# Side-chain substitutions in a minibinder against integration host factor β

A lone tyrosine marks this site on the beta subunit of integration host factor from Anaplasmataceae, lying between a hydrophobic helical face and a strand. A 94-residue minibinder was mutated against it in steps, each made on the best design so far, the incumbent. All structures, and all gains, losses and ties, were computed rather than measured.

Target: MLKSHLIQHISKKNPSLSEEIVSKILNIFFSLIVDYLKNDCRVELRGFGSFTVRSYNIKTANARLAKSKYKKVYFRASSKFIKIINQ

Starting binder: GAATINFNPHMQIDIIARLALSSPKIRDRAKDKEAMKELEEQLEENRKNPEKITDESKKKVVELAKRFFDSVEEDLPEARQAKALHEATLAALQ

A model of the two together, with the target as the first chain:
């Protein structure tokens, strides 16, 4: 599914909202999620799921690379989400 | 800290405030320039330091957003639409 298809779908269901406004709202929404995860906050979307972040050090024999860090994002579906997809 | 951010009516108010503040046309129509400035500052602080968000900072955003949107002139369809979205998010908070 393309982002433009999502914008069109939302706009069709909400005829008072232009595609431009829907696009701006979506951009703000996703940008906030990213910013919160960058700050190691947990983001919870009720009825959908949650996003968390864990930081790891890269383990290597090369001392230069041992200082490298990375983050992994974890998603956990809500119980409501799981019940719906298993119907 | 591992703060938890919920997508709830407060986050909806936050998003619609950011939408309105991103529009030069809406900013020009806001008569309460102090509320607009304070709202921007609080929203930026919340974006940069989300772990420091408290019930009091959420209440501050709600109050500042109300002052800001109440001051926006409705002579433009975009301004009317943004105010309607804000009213809907405020009603959801109730």
């Amino acid at each position: 599914m393309l982002k433009s298809h999502l914008i069109q779908h939302i706009s069709k269901k909400n005829p008072s909202l232009s595609e431009e406004i829907v696009s701006k709202i979506l951009n703000i929404f996703f940008s906030l999620i990213v910013d919160y995860l960058k700050n190691d906050c947990r983001v919870e979307l009720r009825g959908f799921g949650s996003f968390t972040v864990r930081s790891y050090n890269i383990k290597t024999a090369n001392a230069r690379l041992a200082k490298s860090k990375y983050k992994k994002v974890y998603f956990r579906a809500s119980s409501k989400f799981i019940k719906i997809i298993n119907q | 800290g591992a703060a938890t951010i919920n997508f709830n009516p407060h986050m909806q108010i936050d998003i619609i405030a950011r939408l309105a503040l991103s529009s030069p046309k809406i900013r020009d129509r806001a008569k309460d320039k102090e509320a607009m400035k304070e709202l921007e500052e609080q929203l930026e602080e919340n974006r940069k330091n989300p772990e420091k968000i408290t019930d009091e900072s959420k209440k501050k955003v709600v109050e500042l957003a109300k002052r800001f949107f109440d001051s926006v002139e409705e002579d433009l369809p975009e301004a009317r639409q943004a105010k309607a979205l804000h009213e809907a998010t405020l009603a959801a908070l109730q």

In the starting model, binder residues Ala3, Ile5 and Phe7 formed backbone hydrogen bonds with target Arg42 and Glu44, while Ile5, Met11 and Pro50 surrounded target Tyr36. The binder's first helix lay across the target's hydrophobic face. Binder Arg47 paired with target Asp35, and Gln81 and Leu85 reached the target loop around Leu17.

## The strand and first helix

In the first step, I5V/I15Y was predicted to bind far worse than the incumbent. Binder Ile5 had packed against target Tyr36, and Ile15 against target Ile28 and Phe29. The variant could not be placed reliably. A bulky tyrosine may have crowded the helical face, but the two mutations were not separated.

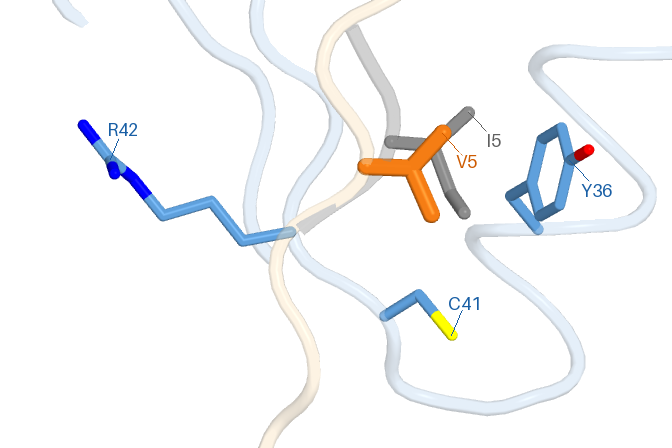
I5V near target Tyr36, Cys41 and Arg42, with the old side chain gray, the new one orange and target residues blue. Throughout, dashed lines are the polar contacts of just the one model drawn; the discussion ignores those that don't recur across predictions.

Introducing A2D/I15M lowered predicted binding. Binder position 2 only grazed target Asp40 before and after, although aspartate brought a like charge near it. Met15 kept isoleucine's partners and added target Ile25, and binder Phe7 and Leu19 gained packing, while Gln81 lost its hydrogen bond to the target Ser16 backbone. Broader hydrophobic contact thus did not ensure a better design.

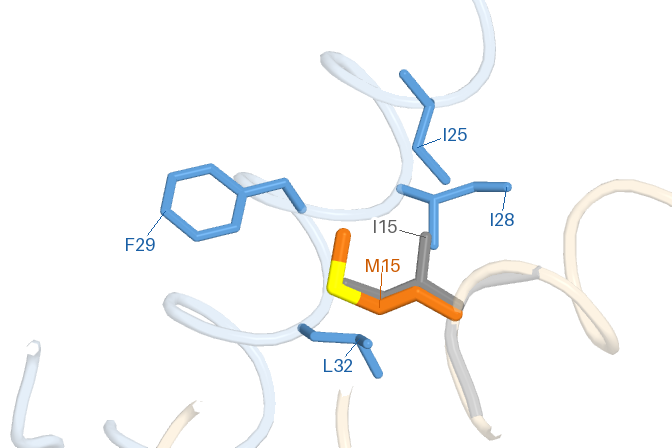
I15M beside target Ile25, Ile28, Phe29 and Leu32.

With I15K/R47F, the binder was expected to hold the target far less avidly, and no dependable pose emerged. Lysine put a charge where binder Ile15 had met nonpolar side chains, and phenylalanine could not reproduce the salt bridge from Arg47 to target Asp35. Either could have been costly.

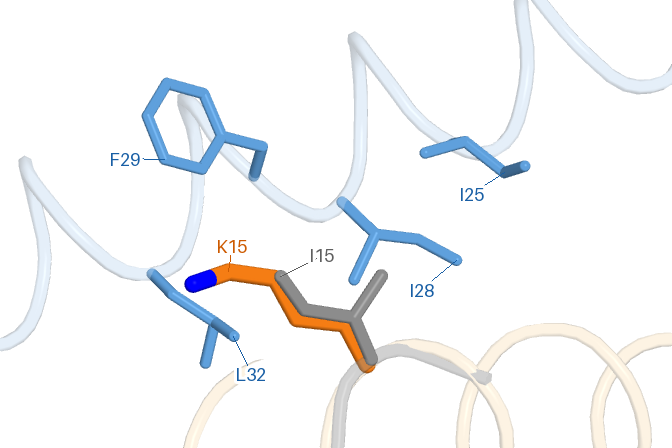
I15K overlaid on the incumbent's pose, with target Ile25, Ile28, Phe29 and Leu32.

## Around Tyr36

Here N46D/P50T reduced computed binding sharply. Binder position 46 lost its marginal contact with target Tyr36, but Thr50 packed against target Tyr36, Asn39 and Cys41 as proline had. Binder Arg47 gained a backbone hydrogen bond to Asn39, and Gln81 lost its bond to target Ser16. These small shifts did not explain so large a drop; proline's rigidity may have mattered.

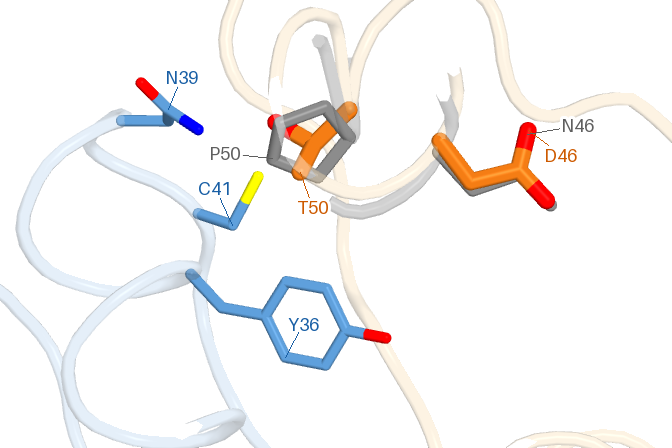
P50T and N46D with target Tyr36, Asn39 and Cys41.

I5V/L85E appeared to impair modelled binding severely. Binder Val5 retained both the Tyr36 packing and the strand hydrogen bonds. Glu85, however, scarcely reached target Leu17, against which leucine had packed, and binder Gln81 slipped off target Ile21. This suggested that replacing a hydrophobic contact with a charge loosened that end of the interface, though valine was not cleared.

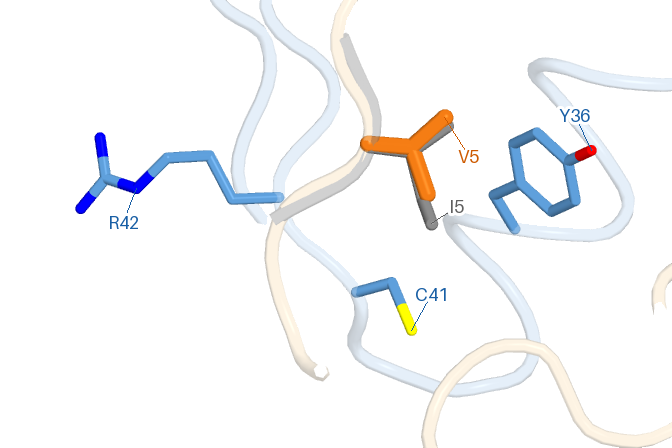
I5V with target Tyr36, Cys41 and Arg42.

## The hydrophobic face and its flanks

The I15L/Q81L variant was predicted to associate far less readily than the incumbent, and its placement was uncertain. Leucine kept binder position 15 hydrophobic but moved the branch point. At position 81, it removed the amide that had bonded to the target Ser16 backbone.

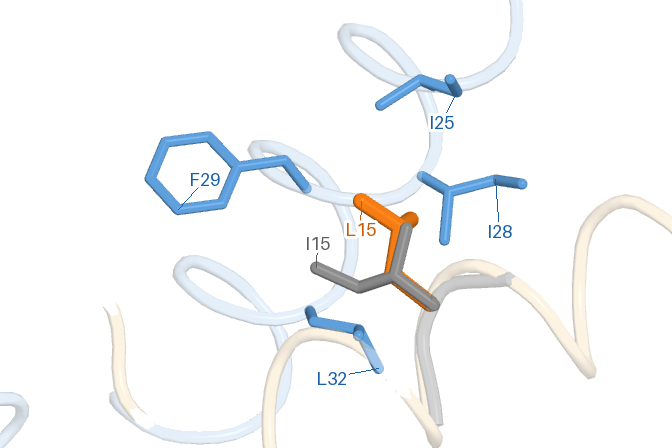
I15L overlaid on the incumbent's pose, with target Ile25, Ile28, Phe29 and Leu32.

Set against the incumbent, F7H/Q81L was far worse in the prediction and also lacked a credible pose. Binder Phe7 had packed against target Phe29 and Leu45, nonpolar partners less suited to histidine. Q81L was common to this step and the previous one, which cast suspicion on it without isolating it.

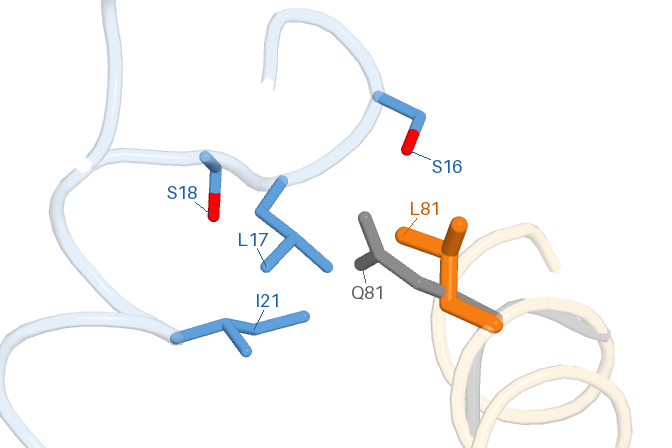
Q81L overlaid on the incumbent's pose, with target Ser16, Leu17, Ser18 and Ile21.

Introducing M11T/R47F greatly lowered predicted binding and left the binding mode unresolved. Binder Met11 had spanned target Phe29, Leu32 and Tyr36, a reach that short, polar threonine was unlikely to match. Phenylalanine again removed the positive charge facing target Asp35.

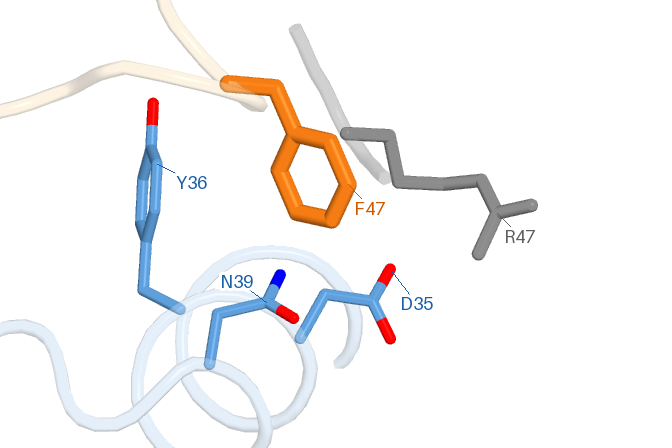
R47F with target Asp35, Tyr36 and Asn39.

With R47Y/L85P, the binder was likely to bind far less avidly, and no trustworthy complex was modelled. Tyrosine offered a hydroxyl but no charge to target Asp35. Proline replaced the leucine that had covered target Leu17 and may also have distorted the binder's fifth helix.

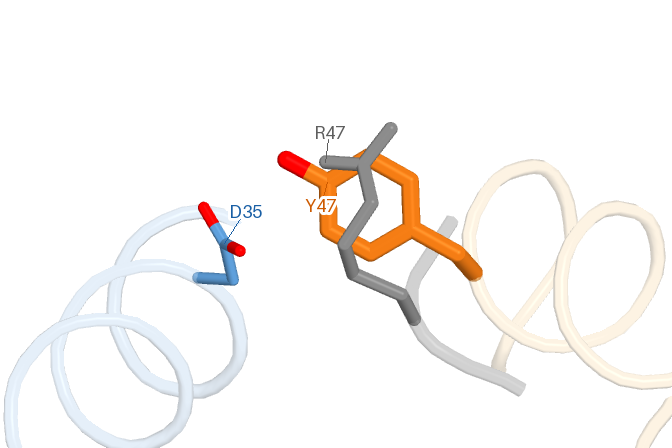
R47Y overlaid on the incumbent's pose, with target Asp35.

Here G1W/F7L lowered computed binding. Binder Gly1 had brushed target Asp40, whereas tryptophan found no lasting partner. Leu7 still packed against target Leu45 but lost Phe29 and the backbone hydrogen bond to Glu44. The aromatic ring had probably helped to bridge the target's helix and strand.

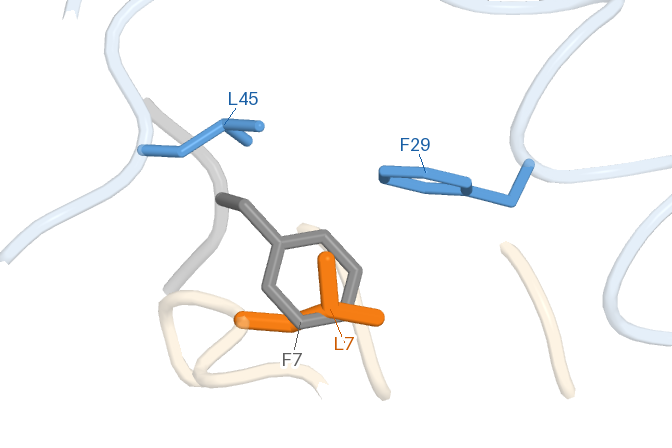
F7L with target Phe29 and Leu45, the earlier binder overlaid on the new pose.

A3K/I15T appeared to weaken modelled binding. Binder Lys3 preserved the hydrogen bond to target Arg42, which required only its backbone, though it added a positive charge nearby. Thr15 kept target Ile28 but lost Phe29, consistent with a smaller, more polar side chain covering less of the face.

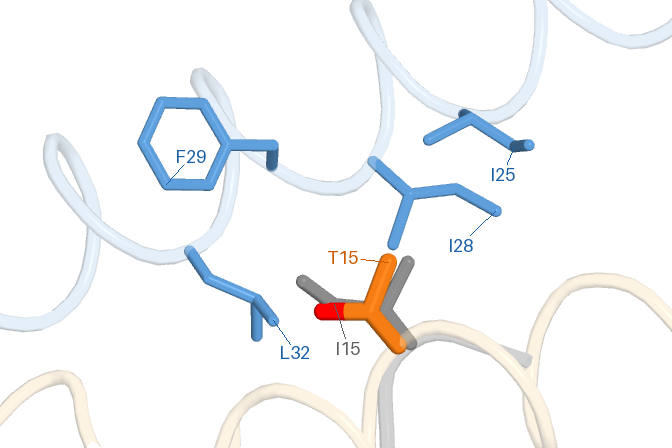
I15T with target Ile25, Ile28, Phe29 and Leu32.

## The rim near Asn39 and Cys41

The A2P/A84S variant was predicted to associate more readily and became the incumbent. Binder Pro2 lightly touched target Cys41 as well as Asp40, while position 84 made no sustained target contact in either form. The contacts explained little; proline may have stiffened the segment leading into the binder's strand.

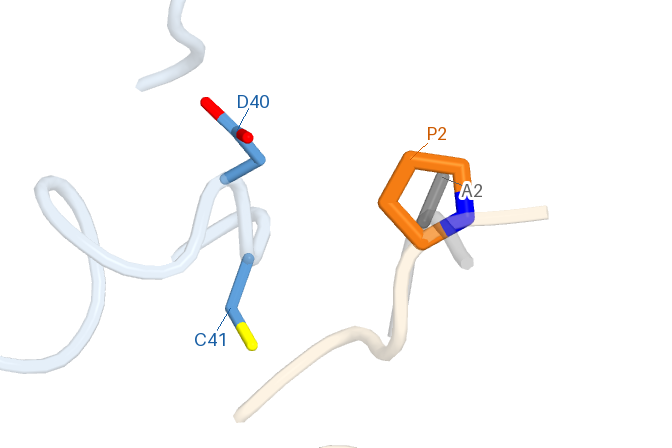
A2P beside target Asp40 and Cys41.

Compared with this new incumbent, N6P/E51Q was better in the prediction and was carried forward. Binder Pro6, like asparagine, only skimmed target Glu44. Gln51 added a light contact with target Asn39 to that with Cys41, and binder Met11 registered packing against target Leu32. A more constrained strand, or one less negative charge near target Asp40, could have helped.

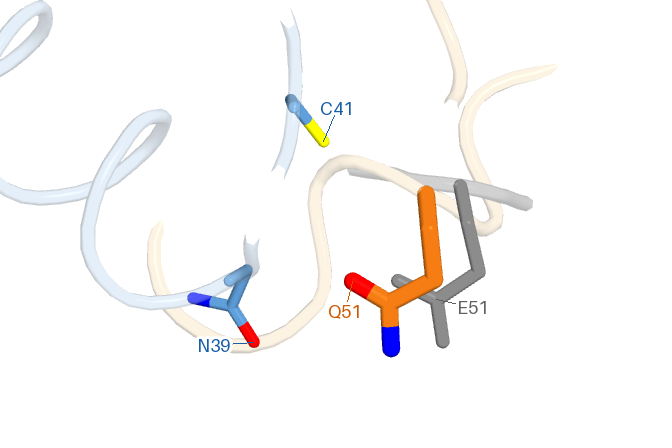
E51Q beside target Asn39 and Cys41.

Introducing N46M/P50N lowered predicted binding steeply. Binder Met46 remained marginal to target Tyr36. Asn50 kept only target Cys41, giving up Tyr36 and Asn39, and binder Ile15 lost a contact with target Leu32. A new backbone hydrogen bond from binder Arg47 to Asn39 evidently did not compensate. Both polar replacements for Pro50 had now fared poorly, each alongside a mutation at position 46.

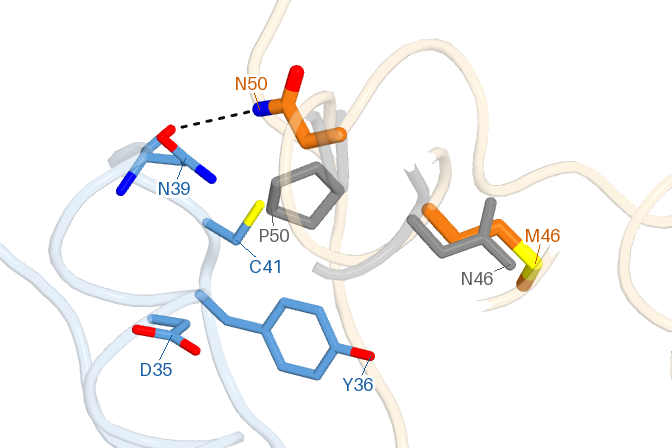
P50N and N46M with target Asp35, Tyr36, Asn39 and Cys41.

## Around Leu32 and Asp35

With R18L/N46S, the binder was expected to bind about as before, and the incumbent was retained. Binder Leu18 packed against target Ile28 and Leu32 as arginine had, suggesting that the nonpolar stem was what served there. Ser46 stayed peripheral. Binder Arg47 traded its packing on target Asp35 for Leu32 and a hydrogen bond to Ser31 while keeping the salt bridge, and Gln51 bonded to the target Asn39 backbone.

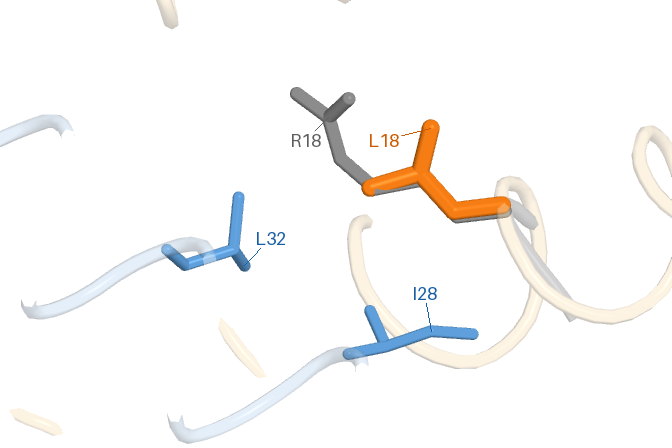
R18L against target Ile28 and Leu32.

Here M11F/M36A raised computed binding, and both mutations were carried forward. Binder Phe11 kept target Phe29, Leu32 and Tyr36, while binder position 36 remained clear of the target. Binder Leu19 gained target Ile21, Ser23 bonded to target Lys24, and Gln51 bonded to the Asn39 backbone; the Ile15–Leu32 and Gln81–Ser16 binder–target contacts were lost. A rigid ring plausibly fitted between the target's aromatics better than methionine, although M36A may have contributed.

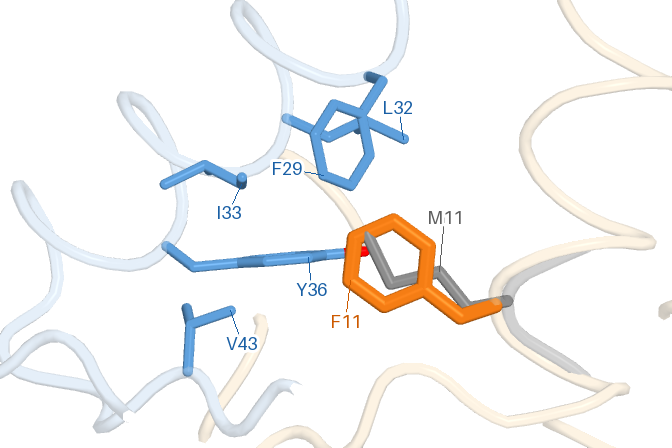
M11F among target Phe29, Leu32, Ile33, Tyr36 and Val43.

R18M/R47Q appeared to impair modelled binding severely. Binder Met18 preserved the packing on target Ile28 and Leu32, but Gln47 lost Asp35 and rested on Leu32 instead. Binder Gln51 also released target Asn39 and Cys41, and Ile16 left target Ile25. Since position 18 had tolerated leucine, the missing salt bridge was the likelier cause.

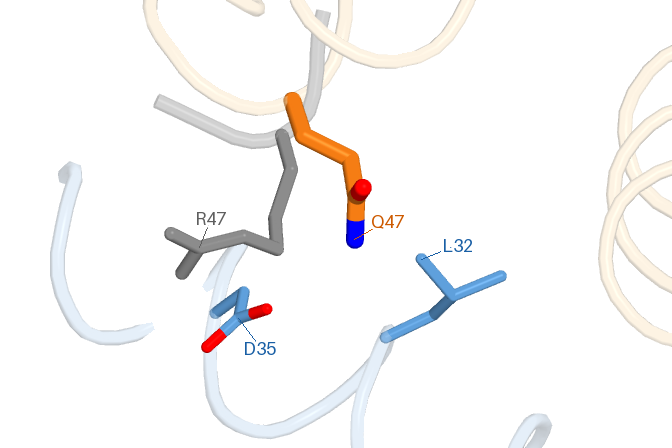
R47Q with target Leu32 and Asp35.

The F11L/Q51R variant was predicted to associate less readily than the incumbent. Binder Leu11 held target Tyr36 but lost Phe29 and Leu32, although Ile15 regained Leu32. Arg51 bonded to the backbones of target Asn39 and Asp40 but no longer packed on Cys41. The added polar contact apparently did not offset the thinner packing.

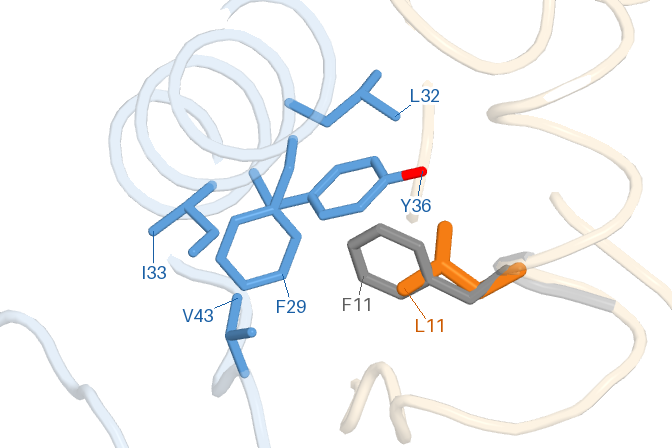
F11L among target Phe29, Leu32, Ile33, Tyr36 and Val43.

Relative to the incumbent, R18L/R47H was far worse in the prediction and gave no reliable pose. R18L had been tolerated alongside N46S, which pointed to binder His47. Shorter than arginine and mostly uncharged, histidine was poorly equipped to pair with target Asp35.

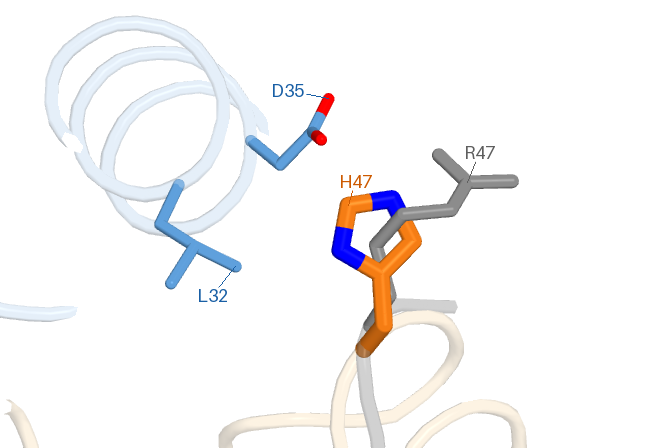
R47H overlaid on the incumbent's pose, with target Leu32 and Asp35.

## The final interface

The best design carried A2P/N6P/M11F/M36A/E51Q/A84S. It was predicted to bind far better than the starting design, with a confidently modelled interface.

Final binder: GPATIPFNPHFQIDIIARLALSSPKIRDRAKDKEAAKELEEQLEENRKNPQKITDESKKKVVELAKRFFDSVEEDLPEARQAKSLHEATLAALQ

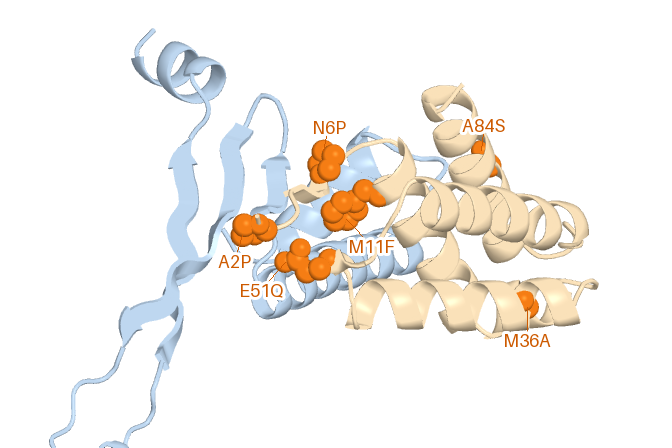
The final complex, with the target pale blue, the binder pale orange and side chains that differ from the start as orange spheres.

The predictions favored a binder that paired its backbone with target Arg42 and Glu44 through positions 3, 5 and 7 and covered the neighboring helix with closely fitting hydrophobic side chains. The best combinations had phenylalanine at position 7 against Phe29 and Leu45, phenylalanine at 11 against Phe29, Leu32 and Tyr36, and isoleucine at 15 against Ile28 and Phe29. Ile5 and Pro50 completed the packing around Tyr36, and position 18 appeared to need only a nonpolar stretch of side chain.

Toward the edges, the models favored Arg47 opposite target Asp35, Gln81 and Leu85 at the Leu17 loop, and the combinations that brought in Pro2, Pro6 and Gln51. Because mutations came in pairs, each preference remained an inference. The changes to avoid were those that accompanied predicted losses: removing the charge at binder position 47, shrinking or polarizing positions 7 and 11, and replacing Ile15, Pro50, Gln81 or Leu85, even with a side chain as similar as leucine is to isoleucine.